# Replacements in an antibody Fv modelled against a Paenibacillus DUF2533 family protein

Target, a DUF2533 family protein from Paenibacillus: MNVHEAITKHTQKQHAHLERFMELENERELAIEQAVALCAAGLPFNVEPINAATARINSHAQKGISPTRVFVTEEMLREFAKSKR

Starting Fv, numbered sequentially along each chain: VH: DVQLQESGPSLVKPSQTLSLTCSVTGDSDSNDKWSWIRKFPGNRLEYMGYVAGFDYSKYNPSLKSRISITRDTSKNQYYLDLNSVTTEDTATYYCANLRLDYWGQGTLVTVSA VL: DIVLTQSPATLSVTPGNSVSLSCRASQSVGNFLHWYQQKSHESPRLLIKFALVLESGIPSRFSGSGSGTDFTLSINSVETEDFGMYFCQQQKSSNYTFGGGTKLEIK

Folding the sequences together gives this model.
């Protein structure tokens, strides 16, 4: 494998790593939106789906270059829902 | 408010590429994610895919070999390219945000010889 | 693909009566199920998000229930402005899918 082929394969690997991150991030964002919507409506909500996605995002960041996310508590979610829009 | 408007040809010949533009106006987040959806004759809706930050895109697997969704944030425009169309691609095409709570008015595209 | 099956395909109702529209998923979508209304010559309009939550600006006669695989949209005391198509849509999978729709029409 020459230098140009090695650089191309490295770039493809990083691109695939970021694609997986974007999938996990979308799952987390959707779980946040669900929890916020339920909370704002005064309905029971659950942060566990958010934090399951957060754990997967953070585990993924140990395998390559991608962002990490903070875990969410019920209190943080309530505060966000109250201040939102 | 966000407003979306589809534009492009209303008639495309088989085997050609269908190319549509979505123009976004109003208050929008620079990190917005944008979708394309189509409605076939007979009222069946199909989600086609979206484009997001980092030039990331995700496509409906049934379209993956033929579809490209891209963006030009400097123009607040998002594009759909669908290659090698057939009469089965005749539909009303909508652009929308990822959450599907803001939709364009739709544009009918007919694929006919 | 997650298939959403809506029933009935057509529902005829006299204004003032209440109706329920069904959406069944081929596998669990949790609460990631949304309801849309589409009137003639209009774009789809979000009514209910996450199975249960009424979208801002939607009349309170609309409500949603269910989770997992079985979902219901209810319209209490149907008004003439409510006639049109109703679609369910899932966001559990990143390959979003729609139900086949229910046409609500005047009896």
């Amino acid at each position: 494998m020459n230098v140009h082929e090695a650089i191309t394969k490295h770039t493809q690997k990083q691109h695939a790593h970021l694609e997986r991150f974007m999938e996990l991030e979308n799952e987390r964002e959707l779980a946040i939106e669900q929890a916020v919507a339920l909370c704002a409506a005064g309905l029971p909500f659950n942060v566990e789906p958010i934090n399951a996605a957060t754990a997967r995002i953070n585990s993924h960041a140990q395998k390559g270059i991608s962002p990490t996310r903070v875990f969410v508590t019920e209190e943080m979610l309530r505060e966000f829902a109250k201040s939102k829009r | 408010d966000v407003q979306l408007q589809e534009s492009g040809p209303s008639l495309v010949k088989p085997s050609q590429t269908l190319s549509l533009t979505c123009s976004v106006t109003g208050d929008s987040d620079s990190n917005d994610k944008w979708s394309w959806i189509r409605k076939f004759p007979g009222n069946r809706l199909e989600y086609m895919g979206y484009v997001a930050g980092f030039d990331y895109s995700k496509y409906n697997p049934s379209l993956k070999s033929r579809i490209s969704i891209t963006r030009d944030t400097s123009k607040n425009q998002y594009y759909l390219d669908l290659n090698s169309v057939t009469t089965e691609d005749t539909a009303t095409y909508y652009c929308a945000n990822l959450r599907l709570d803001y939709w364009g008015q739709g544009t009918l595209v007919t694929v006919s010889a | 693909d997650i298939v959403l099956t809506q029933s009935p395909a057509t529902l005829s109702v006299t204004p003032g009566n209440s109706v329920s529209l069904s959406c069944r998923a081929s596998q669990s979508v949790g609460n990631f199920l949304h309801w849309y209304q589409q009137k003639s010559h209009e774009s789809p309009r979000l009514l209910i998000k996450f199975a249960l939550v009424l979208e801002s600006g939607i009349p309170s006669r609309f409500s949603g229930s269910g989770s997992g695989t079985d979902f219901t949209l209810s319209i209490n005391s149907v008004e003439t402005e409510d006639f049109g198509m109703y679609f369910c849509q899932q966001q559990k999978s990143s390959n979003y899918t729609f139900g086949g729709g229910t046409k609500l029409e005047i009896k």

All structures and binding effects described here were computed, and would need to be confirmed by experiment.

## Heavy K58R and R99P

The first mutant combined heavy K58R in CDR-H2 with heavy R99P in CDR-H3 and was predicted to impair binding. Arginine at heavy 58 kept the salt bridge to target E23 and added packing against it. Proline, however, only grazed target E33, with which heavy R99 had packed and formed a salt bridge. Losing that charge pair was the likelier cause, although neither replacement was tested alone. The starting design remained the running best.

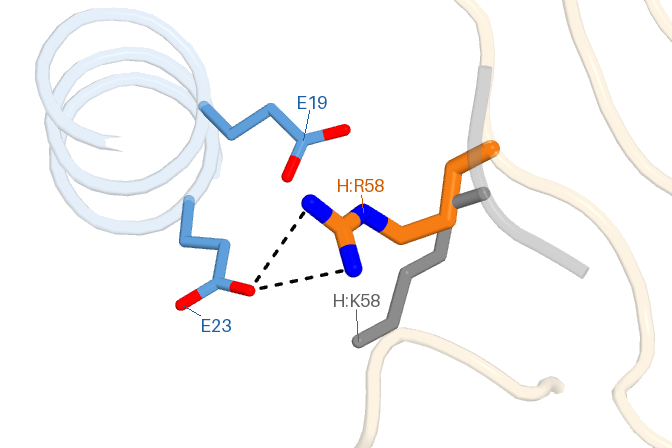
Heavy K58R beside target E19 and E23, with the old side chain in gray, the new one in orange and target residues in blue. Only one of the repeated predictions is pictured each time, with dashes for its possible hydrogen bonds; a bond that most other predictions lack is treated as absent in the text.

## Heavy Y56F

Heavy Y56F, in CDR-H2, left predicted binding essentially unchanged and was not retained. Phenylalanine lay against target E19 and M22 as tyrosine had, while heavy R99 gained contact with target L30. The tyrosine hydroxyl therefore appeared dispensable.

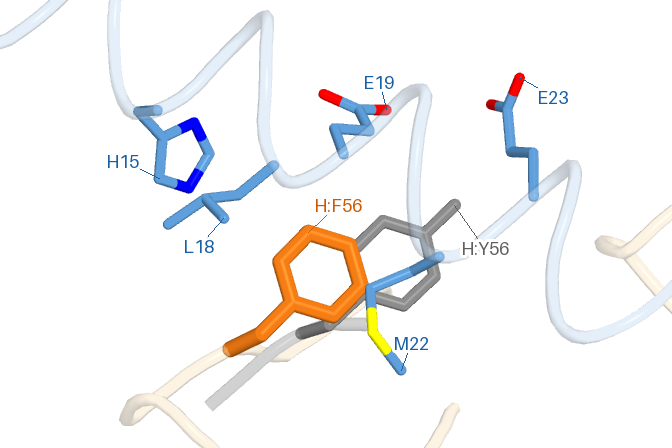
Heavy Y56F with target H15, L18, E19, M22 and E23.

## Light F32W and F50S

Together, light F32W in CDR-L1 and light F50S in CDR-L2 were predicted to impair binding severely. Light F32 had rested against target L30, A31 and Q34, and light F50 against target L30, E33, Q34 and A37. The mutant could not be placed reliably, so crowding by tryptophan could not be distinguished from lost packing at serine.

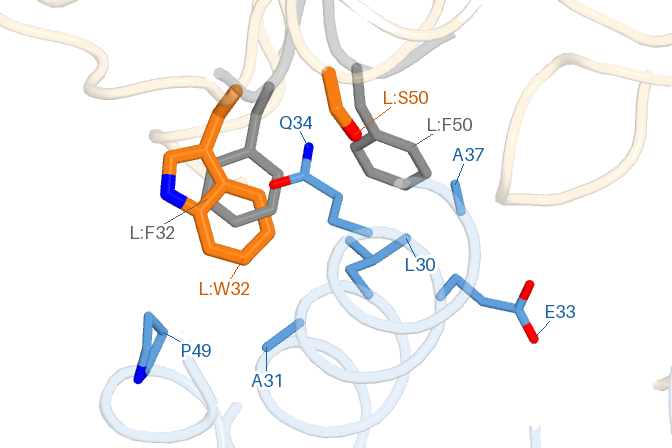
Light F32W and F50S with target L30, A31, E33, Q34, A37 and P49.

## Light F32P and F50A

Light F32P with light F50A was predicted to impair binding. The Fv adopted a different pose, in which both new residues contacted target L30 and light A50 formed a backbone hydrogen bond to target Q34. These small side chains probably could not replace the broad surface of the aromatic rings.

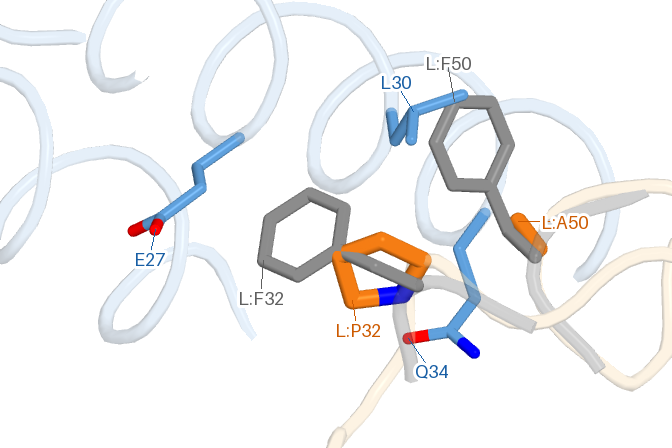
Light F50A and F32P with target E27, L30 and Q34, the old binder superimposed on the new pose.

## Light V53F

Light V53F, in CDR-L2, was predicted to impair binding greatly. Valine had fitted against target A37, L38 and A41, whereas phenylalanine gave no dependable model of the complex. Alanines let a partner approach close to the helix backbone, which may have left too little room for a ring.

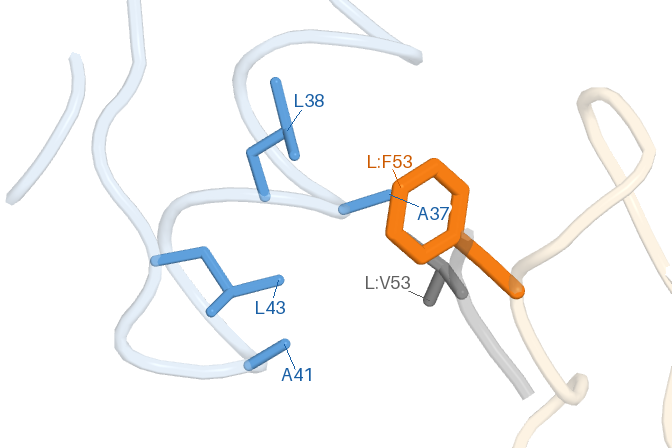
Light V53F with target A37, L38, A41 and L43.

## Heavy Y50L

Predicted binding was about the same with heavy Y50L in CDR-H2. Tyrosine had only brushed target N26, and leucine made no consistent target contact, although heavy F54 gained packing against target L18 and F21. The position seemed to contribute little in this background, and tyrosine was kept.

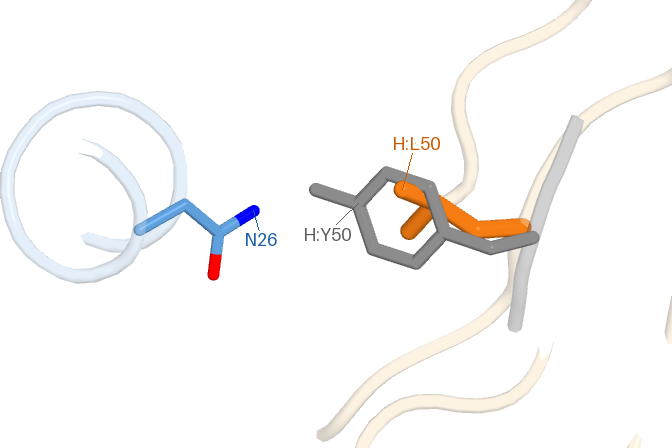
Heavy Y50L beside target N26.

## Light F50T

The single replacement light F50T was predicted to impair binding sharply. No reliable pose emerged once the ring spanning target L30, E33, Q34 and A37 was removed. Threonine was presumably too short and polar to cover that stretch of helix.

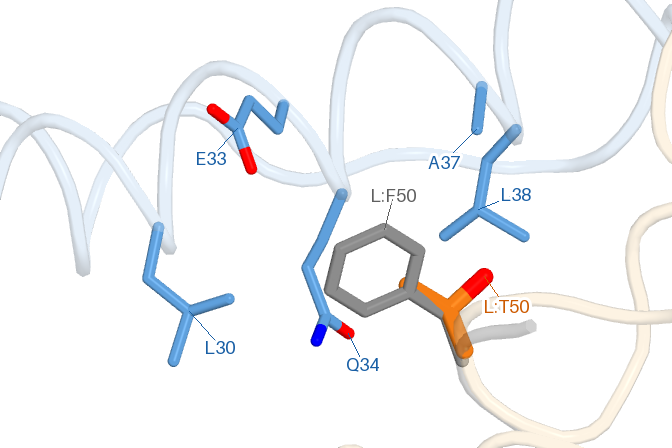
Light F50T with target L30, E33, Q34, A37 and L38.

## Light F50E

Light F50E was also predicted to impair binding severely. The placement of the Fv became uncertain. Besides removing the ring, glutamate would have brought a negative charge close to target E33 and the nonpolar L30 and A37, a plausibly unfavorable setting.

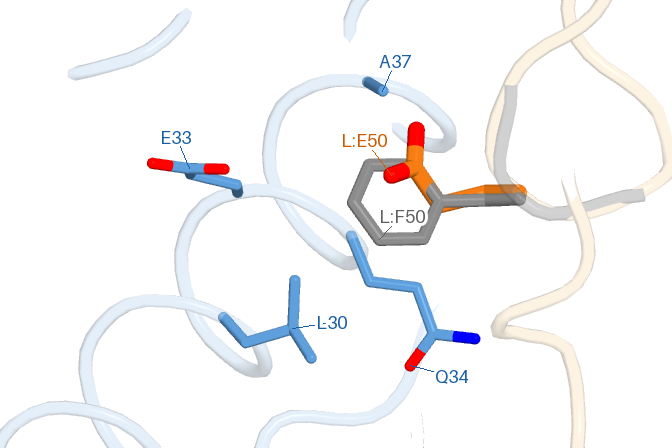
Light F50E with target L30, E33, Q34 and A37, the mutant superimposed on the earlier design's pose.

## Heavy K58L and light Q91S

Combining heavy K58L with light Q91S in CDR-L3 was predicted to impair binding greatly. Heavy K58 had formed a salt bridge with target E23, while light Q91 had only skimmed target L30. Leucine could not supply that charge pair, but the mutant lacked a trustworthy pose and the contribution of each replacement remained unresolved.

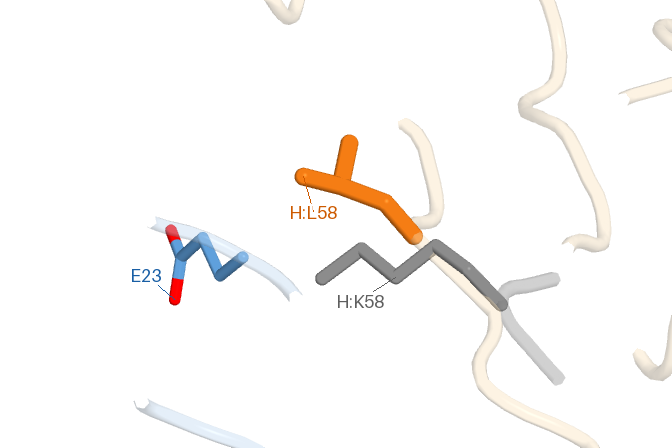
Heavy K58L beside target E23.

## Light Q91W

On its own, light Q91W was predicted to impair binding. Tryptophan might have extended the marginal contact of glutamine with target L30, but the complex could not be modelled with confidence. The original contact did not explain this result, though the indole may have been too bulky.

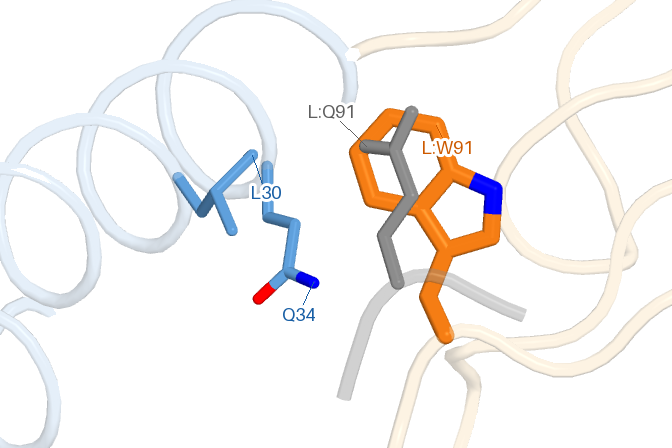
Light Q91W with target L30 and Q34.

## Light F50Y

Light F50Y, which added only a hydroxyl, was predicted to impair binding. Tyrosine retained contact with target A37 but lost the packing against target L30, E33 and Q34. Aromatic character alone thus seemed insufficient, perhaps because the site could not accommodate a longer side chain with a polar tip. The starting design was still the running best.

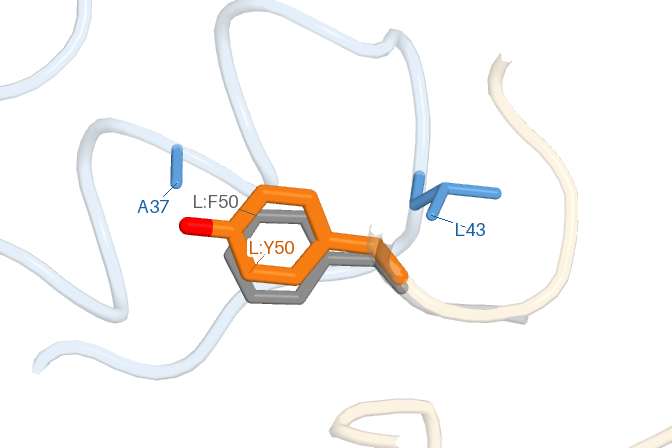
Light F50Y with target A37 and L43, the old binder superimposed on the new pose.

## Heavy Y56L

Heavy Y56L was predicted to improve binding, and this mutant became the running best. Leucine kept the contacts with target E19 and M22 and also reached target H15 and L18, suggesting that a branched aliphatic side chain fitted between these helical turns better than a flat ring. Nearby, heavy Y50 gained packing against target M22, heavy K58 against target E23, and heavy D55 formed a backbone hydrogen bond to target H15. The salt bridge between heavy K33 and target E29 was lost.

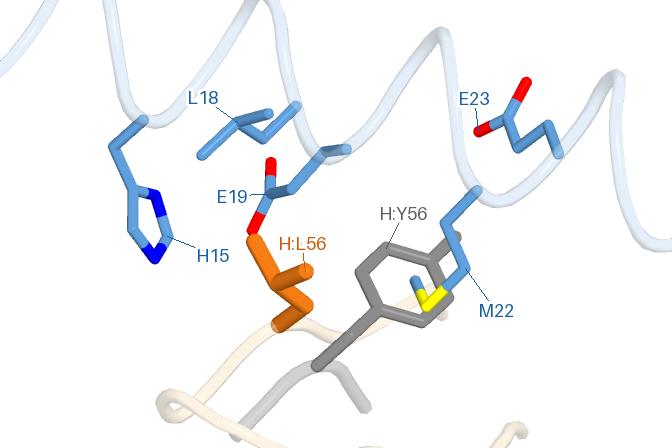
Heavy Y56L with target H15, L18, E19, M22 and E23.

## Light N31I

In the new background, light N31I in CDR-L1 was predicted to impair binding markedly. Asparagine had made only glancing contact with target Q34 and L38, yet isoleucine left the pose undetermined. Such slight contacts did not account for so large an effect, which may have reflected lost polarity or a disturbed loop.

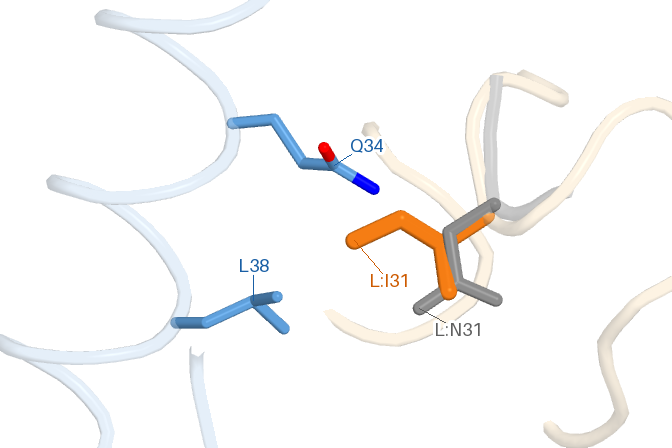
Light N31I with target Q34 and L38, the mutant superimposed on the earlier design's pose.

## Heavy L56I

Heavy L56I made no appreciable difference to predicted binding, and leucine was kept. Isoleucine likewise contacted target H15, L18, E19 and M22. Heavy K33 regained its salt bridge and heavy F54 met target L18 and F21, while the heavy D55 hydrogen bond, heavy K58 packing and light F32 contact with target A31 disappeared. Either branched isomer appeared to suit the site.

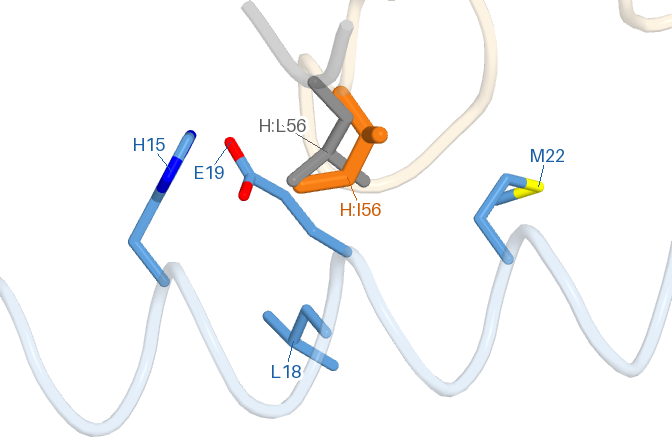
Heavy L56I with target H15, L18, E19 and M22.

## Light F32Y

Light F32Y was predicted to improve binding and joined heavy L56 in the running best. Tyrosine stayed against target L30 and Q34 but no longer contacted target A31. Elsewhere, heavy K33 recovered its salt bridge to target E29, and heavy L98 lost contact with target N26. The hydroxyl may have suited the polar surroundings of target Q34, although the contacts did not clearly explain the gain.

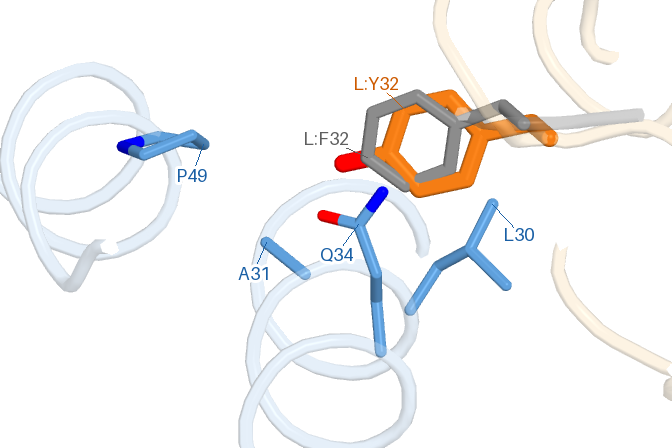
Light F32Y with target L30, A31, Q34 and P49.

## Light L52I

With light L52I in CDR-L2, predicted binding stayed at about the same level. Isoleucine preserved the contact with target L43, a loop residue, and added one with target L38. This nonpolar patch seemed to accept either shape, and the replacement was not carried forward.

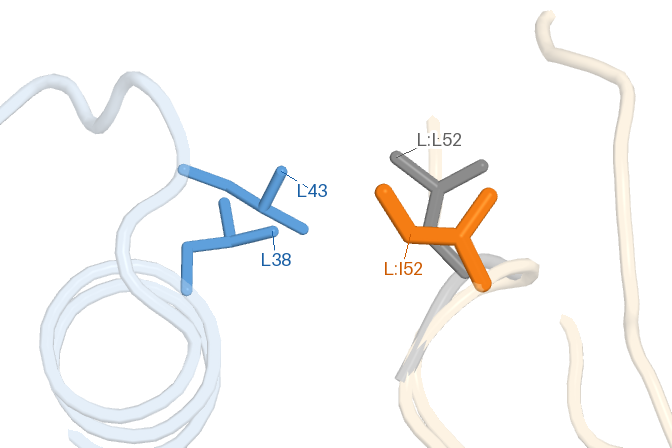
Light L52I with target L38 and L43.

## Heavy D55E and light Y32S

Heavy D55E in CDR-H2, paired with light Y32S, was predicted to impair binding severely. Glutamate, like aspartate, made only marginal contact with target H15. Serine scarcely reached target L30 and Q34, against which tyrosine had packed. Removal of the ring was the more plausible cause, but it was not tested separately.

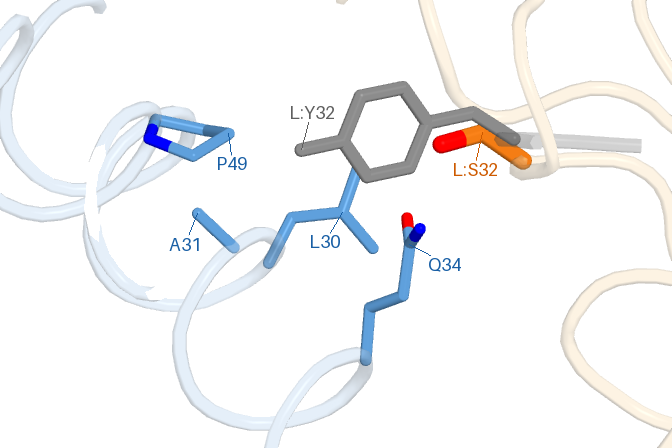
Light Y32S with target L30, A31, Q34 and P49.

## Heavy G53Y and light N31Q

Heavy G53Y in CDR-H2, together with light N31Q, was predicted to improve binding, and both were carried forward. Glycine had made no consistent target contact, whereas tyrosine packed against target M22, as heavy K33 and A52 now did too. Glutamine, a methylene longer than asparagine, turned a slight contact with target Q34 into a hydrogen bond. Either the fuller enclosure of the methionine or the new polar contact could have produced the gain.

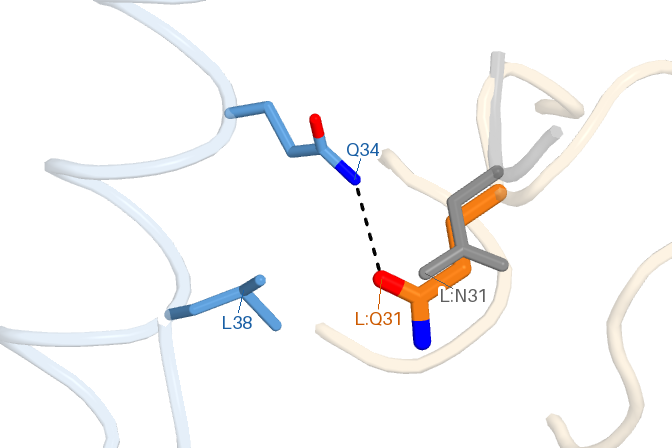
Light N31Q with target Q34 and L38.

## The final design and the preferences of the target

The best design overall carried heavy G53Y and Y56L and light N31Q and F32Y. It had a confidently modelled interface and was predicted to improve binding greatly relative to the start.

Final sequence: VH: DVQLQESGPSLVKPSQTLSLTCSVTGDSDSNDKWSWIRKFPGNRLEYMGYVAYFDLSKYNPSLKSRISITRDTSKNQYYLDLNSVTTEDTATYYCANLRLDYWGQGTLVTVSA VL: DIVLTQSPATLSVTPGNSVSLSCRASQSVGQYLHWYQQKSHESPRLLIKFALVLESGIPSRFSGSGSGTDFTLSINSVETEDFGMYFCQQQKSSNYTFGGGTKLEIK

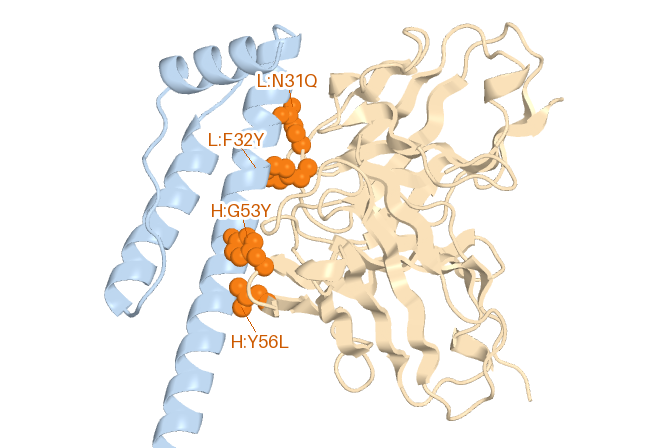
The final complex, with the target in pale blue, the binder in pale orange and side chains that differ from the start as orange spheres.

The predictions favored a binder that covered the nonpolar parts of a helical face and paired with its acidic residues. Target M22 was surrounded by heavy K33, Y50, A52, Y53 and L56, with leucine or isoleucine preferred over an aromatic ring at heavy 56. Positive side chains at heavy 58, 33 and 99 met target E23, E29 and E33, respectively, although none was replaced alone. Target N26 formed hydrogen bonds with heavy K33 and Y50 and, through its backbone, with heavy R99.

On the light chain, the predictions favored phenylalanine at 50, across target L30 to A37, and tyrosine at 32. Light Y32 and Q31 both formed hydrogen bonds with target Q34 in the final model. A compact valine at light 53 suited target A37, L38 and A41, and either leucine or isoleucine at light 52 suited target L43.

The models argued against every replacement tried at light F50, even tyrosine, and against phenylalanine at light 53, tryptophan at light 91 and isoleucine at light 31. Combinations that removed the ring at light 32 or the positive charge at heavy 58 or 99 were also disfavored.